Our starting design was a nanobody of 112 residues, directed at a stretch of the SWAHA protein from Sauria.

Target sequence: MAAVPLEEAEHQWLVMAAGGQWTQQLHGLLLGDASLAARRDFISGFTALHWAAKSGNCDMVTNIIRAAEKGGARVNVDARSHGGYTALHLAAIHDA

Starting nanobody, numbered sequentially along the chain: EVQLVESGGGLVQAGGSLRLSCVASGIDVSRSYLAWYRQPPGNERDWVATIYGGKLNYADSVKGRFTVSRDNAKNTLYLQMNSLEPEDTATYYCWDIWNDIWGQGTLVTVSS

A model of the two together, with the target as the first chain:
């Protein structure tokens, strides 16, 4: 693939974040476009932070916040999914 | 096959300027998600700047001094570095984020 359209990059960001693993590619994307931290999955309303919390990956949660701030954005840790869940709610459910 | 080849590094005095080039093959730089990173001696790679489409983002430490641009005809990404400081000494890499391909790097040394 020689190029990735903007809409495709946002889709791939969410797909990668849903995998629940902090990768060098996720880090690079977020540094380049910190607004991705607020991008929501169309169906669930999840941000990458929701996916990290649902996966129980505390390091990924921290890394998203830090990388977004380094790239010039503040992460809204209280953002709610379409079901009304914050990332903290999802982290608590994961531990159940 | 995607390849990225950096060039333009060298020795420069503080306050000087350099322009780095990243010549790409196997991708179209005008449609690619590309970044400049640098690795200071004895340290990890650190983000410098990213370009995708019309969007540019820079690390705070280089804003106002470094500029990314493209020459689509030459399929080349540039990093113009002005007002260089000794802390800018590093090997500079370009990176194709989606394909996860790095160049080999070009060394920049800034002397006081």
């Amino acid at each position: 693939m020689a190029a990735v359209p903007l809409e495709e990059a946002e889709h791939q960001w969410l797909v990668m974040a849903a995998g629940g693993q902090w990768t060098q590619q996720l880090h690079g994307l977020l540094l380049g476009d910190a607004s991705l931290a607020a991008r929501r999955d169309f169906i669930s309303g999840f941000t990458a932070l929701h996916w990290a919390a649902k996966s129980g990956n505390c390091d990924m949660v921290t890394n998203i916040i830090r990388a977004a701030e380094k790239g010039g954005a503040r992460v809204n840790v209280d953002a709610r999914s379409h079901g009304g869940y914050t990332a903290l709610h999802l982290a608590a459910i994961h531990d159940a | 096959e995607v390849q990225l080849v950096e060039s333009g590094g060298g020795l420069v005095q503080a306050g000087g300027s350099l322009r780095l080039s990243c010549v790409a093959s196997g991708i179209d730089v005008s449609r690619s998600y590309l970044a400049w990173y640098r690795q200071p001696p004895g340290n990890e790679r650190d983000w410098v700047a990213t370009i995708y489409g019309g969007k540019l983002n820079y690390a705070d430490s280089v804003k106002g001094r470094f500029t990314v641009s493209r020459d689509n005809a030459k399929n080349t990404l540039y990093l113009q570095m002005n007002s260089l400081e000794p802390e800018d000494t590093a090997t500079y890499y370009c990176w194709d984020i989606w394909n996860d391909i790095w160049g080999q790097g070009t060394l920049v040394t800034v002397s006081s």

Every structure and binding effect here was predicted by computation, not measured.

The nanobody sat against a largely helical face. From CDR3, Trp95, Ile97 and Trp98 covered a patch including target Gln25, Gly28 and Leu29. Tyr33 of CDR1 also lay on that leucine, and framework Trp47 met target Leu31. From CDR2, Thr50 and Asn57 rested on target Gly32, Tyr52 touched target Leu6, and Lys55 formed a salt bridge with target Asp33.

Each new design was made from the best one so far, which we will call the parent.

## W95Y + N99L

Against the target, W95Y + N99L was predicted to perform worse than the parent. In CDR3, Trp95 had packed against target Gln24, Gln25 and Gly28, while Asn99 only grazed target Met1. The variant had no reliable pose. Tyrosine may have covered that patch less well, but the edits were not separated.

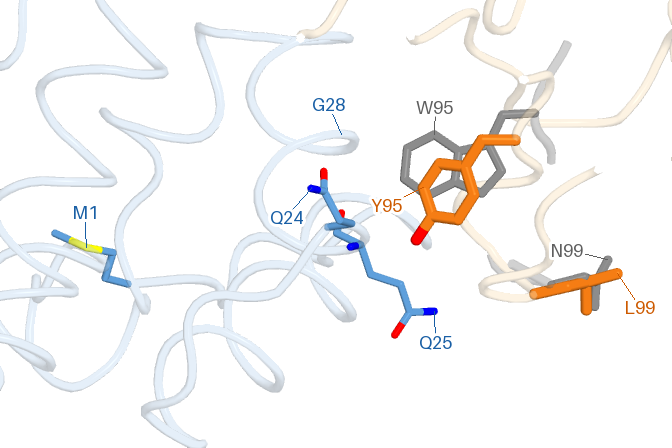
W95Y + N99L near target Met1, Gln24, Gln25 and Gly28, with old side chains gray, new ones orange and target residues blue. Throughout, dashed lines are the polar contacts of just the one model drawn; the text counts only contacts that most of the models share.

## W98F + D100N

The W98F + D100N variant was predicted to bind better, and became the parent. In CDR3, Phe98 kept the tryptophan's packing on target Ala9, Gln12 and Leu29 and added Glu8, but gave up Val4, Met16 and a backbone hydrogen bond to Gln25. Asn100 settled against target Gln25, which the aspartate had hardly reached. Either the smaller ring or the lost charge could have helped.

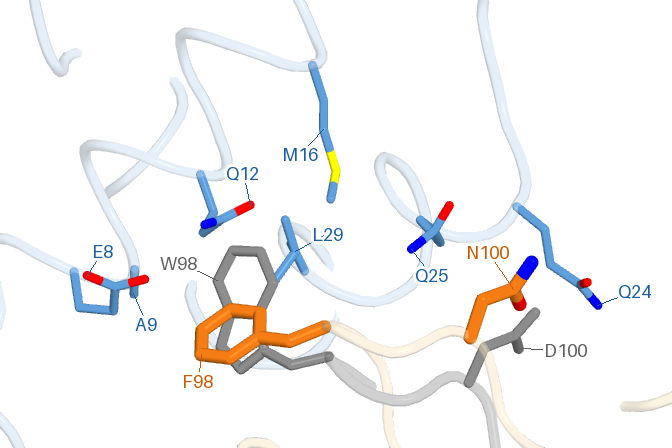
W98F + D100N beside target Glu8, Ala9, Gln12, Met16, Gln25 and Leu29.

## Y52D + F98L

After Y52D + F98L, the binder showed a large loss in predicted affinity. In this parent, Tyr52 packed on target Ala9 and hydrogen-bonded to the backbone of Pro5 and Ala9. With that ring and the Phe98 ring both gone, no dependable pose emerged, and we could not divide the blame.

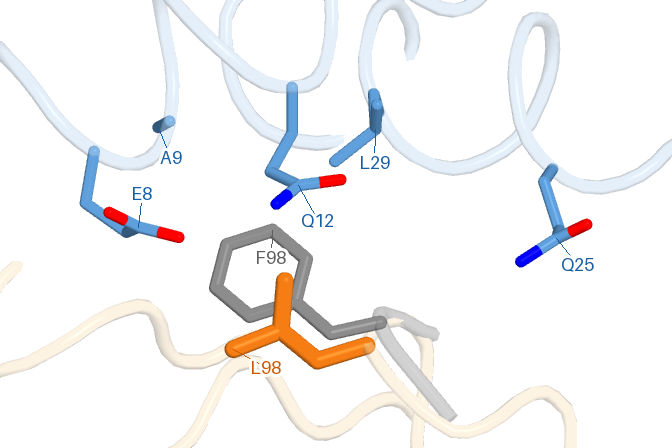
F98L overlaid on the parent's pose, near target Glu8, Ala9, Gln12 and Leu29.

## Y52L + N100Y

For Y52L + N100Y, the computed verdict was strongly detrimental. Leucine lacked the hydrogen-bonding hydroxyl of Tyr52, while the new tyrosine put a bulky ring where Asn100 had met target Gln25. Either might explain why the variant could not be placed with confidence.

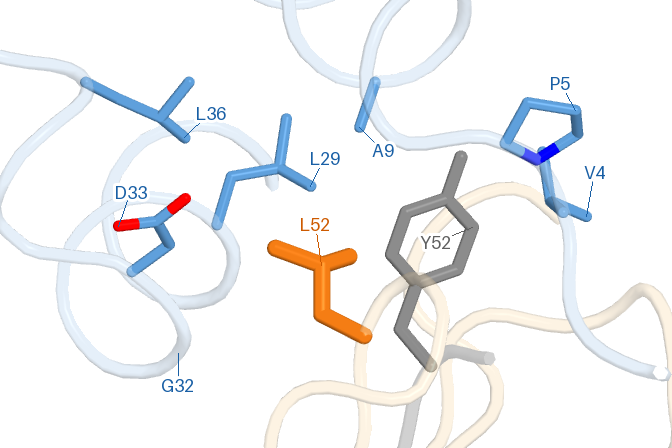
Y52L near target Pro5, Ala9, Leu29 and Asp33.

## K55R

Let's talk about K55R. It left predicted binding about the same, so the parent stayed. Arginine made the same CDR2 salt bridge to target Asp33 as lysine, suggesting that either positive side chain could serve.

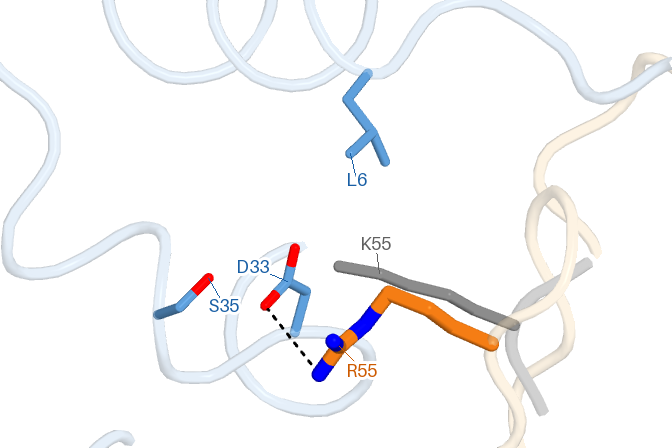
K55R beside target Leu6, Asp33 and Ser35.

## Y33L + Y52R

For predicted binding, Y33L + Y52R was highly detrimental. Tyr33 had packed on target Ala9 and Leu29 and hydrogen-bonded to the Leu29 backbone, while Tyr52 also leaned on Ala9. Stripping both rings from this patch may have been too much, though no trustworthy pose was available to tell us.

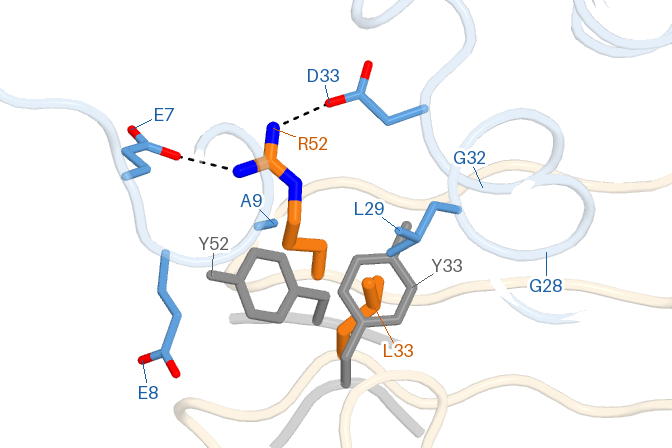
Y33L + Y52R near target Glu7, Ala9, Leu29 and Asp33.

## I97Y

The I97Y variant was predicted to perform far worse than the parent. Ile97, in CDR3, had nestled against target Gln25, Gly28 and Leu29, with its backbone hydrogen-bonded to Gln25. The variant found no convincing pose, probably because a tyrosine was too large to sit so close to the helix.

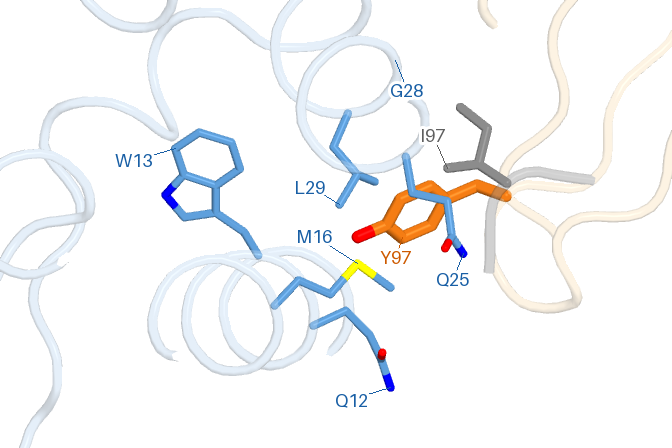
I97Y overlaid on the parent's pose, near target Gln25, Gly28 and Leu29.

## I97T

The I97T variant was predicted to bind better, and we carried it forward. Threonine kept the backbone hydrogen bond and the packing on target Gln25 and Leu29, though it lost Gly28, and the binder's Tyr52 lost its bond to the target Ala9 backbone. These contacts did not explain the gain. Perhaps a smaller, more polar, still branched side chain simply fitted more comfortably.

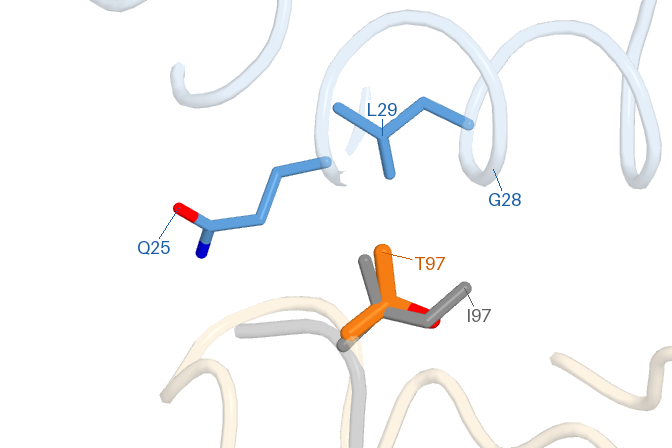
I97T beside target Gln25, Gly28 and Leu29.

## N57Q

After N57Q, predicted affinity fell far below the parent's. Asn57, in CDR2, had packed on target Gly32 and hydrogen-bonded to its backbone. Glutamine offered the same amide one carbon farther out, yet gave no reliable pose, which suggested that reach mattered here.

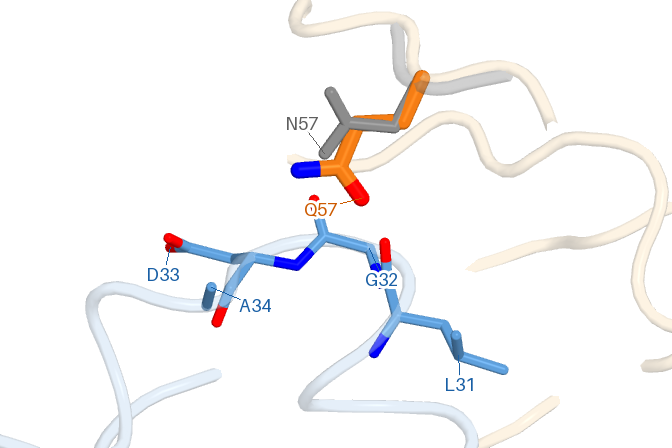
N57Q overlaid on the parent's pose, near target Leu31, Gly32 and Asp33.

## Y52H + F98Y

The computed verdict on Y52H + F98Y was a severe setback. The binder's Tyr52 had rested on target Ala9, and Phe98 on Glu8, Ala9, Gln12 and Leu29. Both positions stayed aromatic, but the pose became uncertain, so having rings there was apparently not enough.

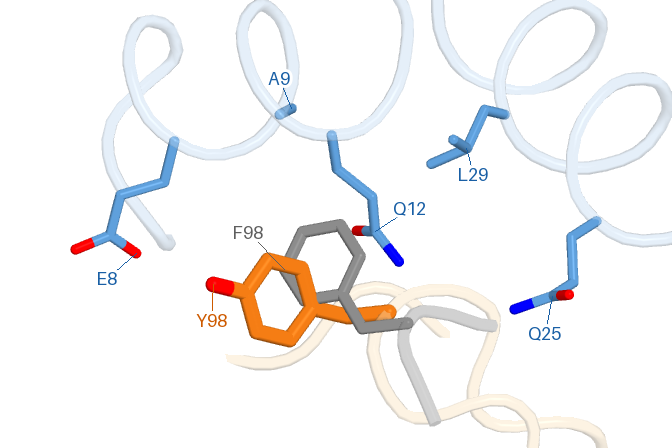
F98Y near target Glu8, Ala9, Gln12 and Leu29.

## Y33H + K55R

Now consider Y33H + K55R. It helped predicted binding and became the parent. His33 kept only the packing on target Leu29, shedding the tyrosine's contacts with Ala9 and Gly32 and its hydrogen bonds to the target backbone. Arg55 preserved the salt bridge to target Asp33. Meanwhile, Tyr52 regained its bond to the target Ala9 backbone, and Thr97 reached target Gly28.

Since K55R alone had been neutral in an earlier parent, the histidine was the likelier contributor, perhaps by letting neighboring residues settle.

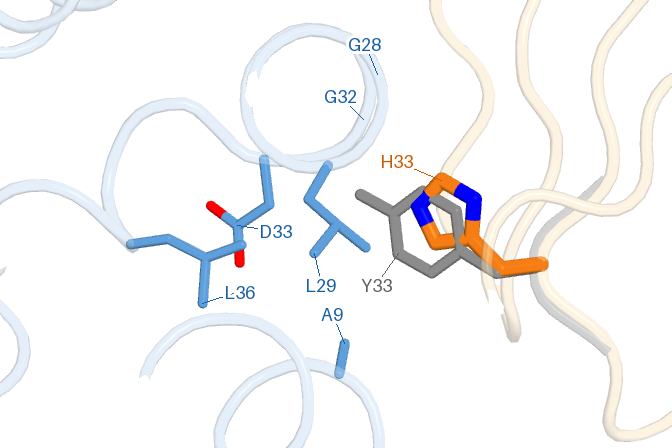
Y33H near target Ala9, Leu29, Gly32 and Asp33.

## N99H

For predicted binding, N99H was neutral, and it was not kept. Asparagine and histidine alike only brushed target Gln25, so this CDR3 position seemed to lie at the margin of the interface.

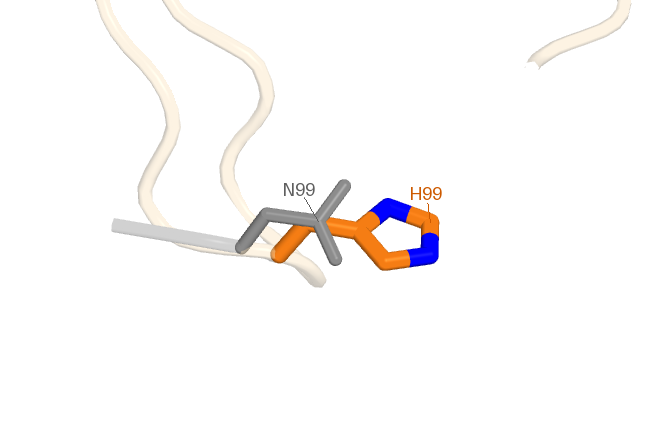
N99H, with no target residue close enough to be drawn.

## Y52H + R55Q

Against the target, Y52H + R55Q was predicted to do far worse than the parent. By now, Tyr52 both packed on and hydrogen-bonded to target Glu7 and Ala9. Histidine had a shorter reach, and glutamine lacked the charge that paired Arg55 with target Asp33. Either loss could have left the variant without a dependable pose.

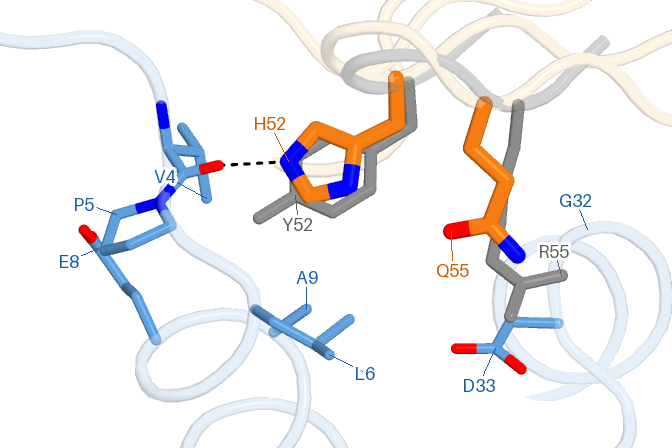
Y52H + R55Q near target Pro5, Glu8, Ala9 and Asp33.

## F98Y

The F98Y variant was predicted to bind far worse. Yet Tyr98 kept all the phenylalanine's contacts, with target Glu8, Ala9, Gln12, Gln25 and Leu29, and added a hydrogen bond to the Ala9 backbone. The contacts did not account for the loss. Burying a hydroxyl may have cost more than the new bond repaid.

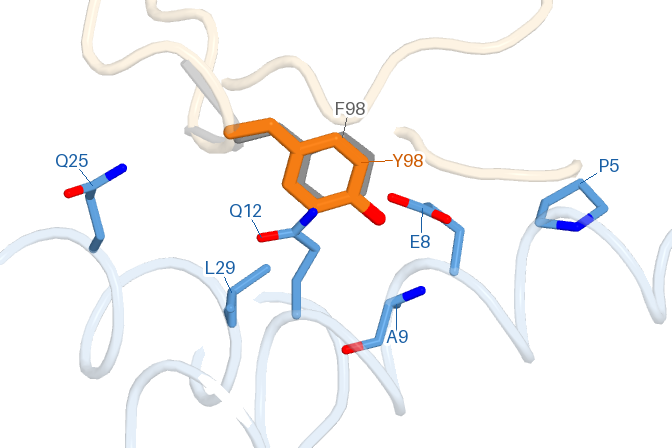
F98Y beside target Glu8, Ala9, Gln12, Gln25 and Leu29.

## Y52E

After Y52E, the binder suffered a large drop in predicted affinity and had no credible pose. This edit isolated binder position 52. It removed the ring lying on target Glu7 and Ala9 and brought a negative charge near Glu7. Repulsion may have contributed, but losing the tyrosine was common to every variant here.

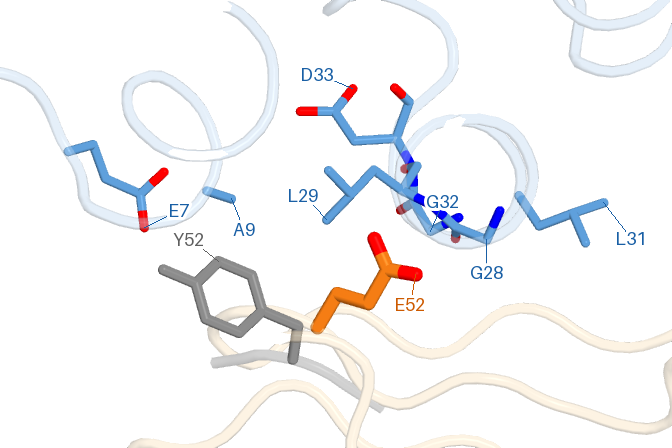
Y52E overlaid on the parent's pose, near target Glu7, Ala9 and Asp33.

## T50N

For T50N, the computed verdict was heavily detrimental. Thr50, in CDR2, had packed against target Gly32, where the absence of a side chain allowed a close approach. The longer, more polar asparagine may have spoiled that fit, although the pose was too uncertain to say.

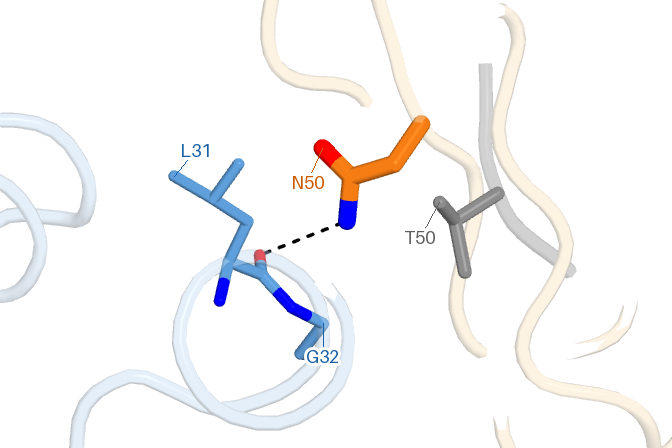
T50N near target Leu31 and Gly32.

## Y52T + R55H

Let's turn to Y52T + R55H. It badly hurt predicted binding, and no reliable pose emerged. Threonine kept a hydroxyl but probably could not span target Glu7 and Ala9 as Tyr52 had. Histidine, short and mostly uncharged, was an unlikely substitute for Arg55 opposite target Asp33.

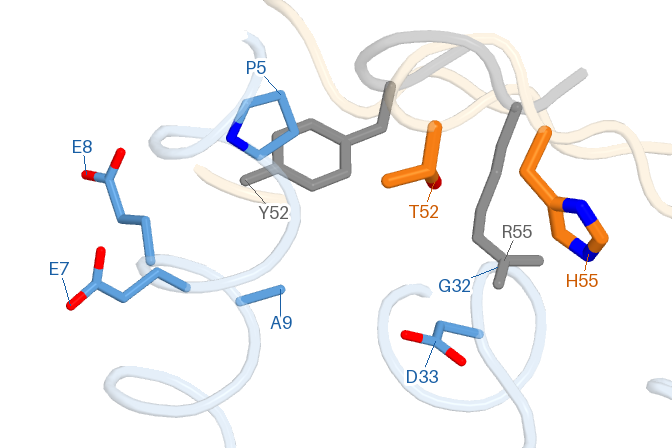
Y52T + R55H near target Glu7, Ala9, Gly32 and Asp33.

## What this target wanted

The best design overall carried Y33H + K55R + I97T + W98F + D100N. It was predicted to bind far better than the start, with a confidently modelled interface.

Final nanobody: EVQLVESGGGLVQAGGSLRLSCVASGIDVSRSHLAWYRQPPGNERDWVATIYGGRLNYADSVKGRFTVSRDNAKNTLYLQMNSLEPEDTATYYCWDTFNNIWGQGTLVTVSS

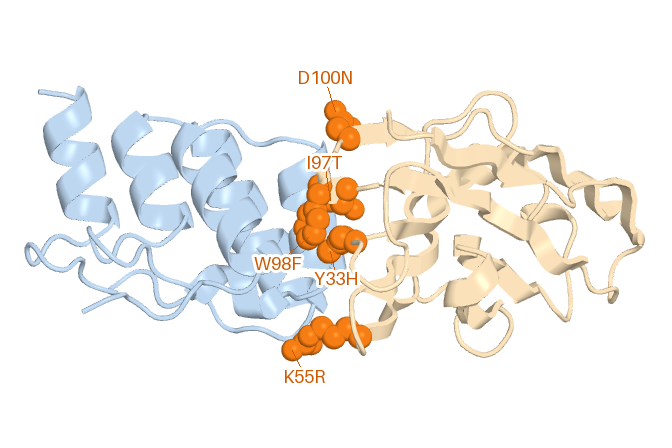
The final complex, with the target pale blue, the binder pale orange and side chains that differ from the start as orange spheres.

In CDR3, the predictions favored phenylalanine at binder position 98, against target Glu8, Ala9, Gln12 and Leu29, and a small threonine at 97, against Gln25, Gly28 and Leu29. Trp95 and Asn100 packed around target Gln25, though neither was tested alone. In CDR1, the compact His33 sat on target Leu29.

In CDR2, they favored tyrosine at 52, spanning target Glu7 and Ala9; every design replacing it fared far worse, although most carried a second edit. They also favored the short Thr50 and Asn57 at target Gly32, and lysine or arginine at 55 facing target Asp33.

The things to avoid were a large ring at binder position 97, a hydroxyl on the ring at 98, longer side chains at 50 or 57, and probably loss of the charge at 55. On this surface, the predictions appeared to reward a close fit more than extra hydrogen bonds.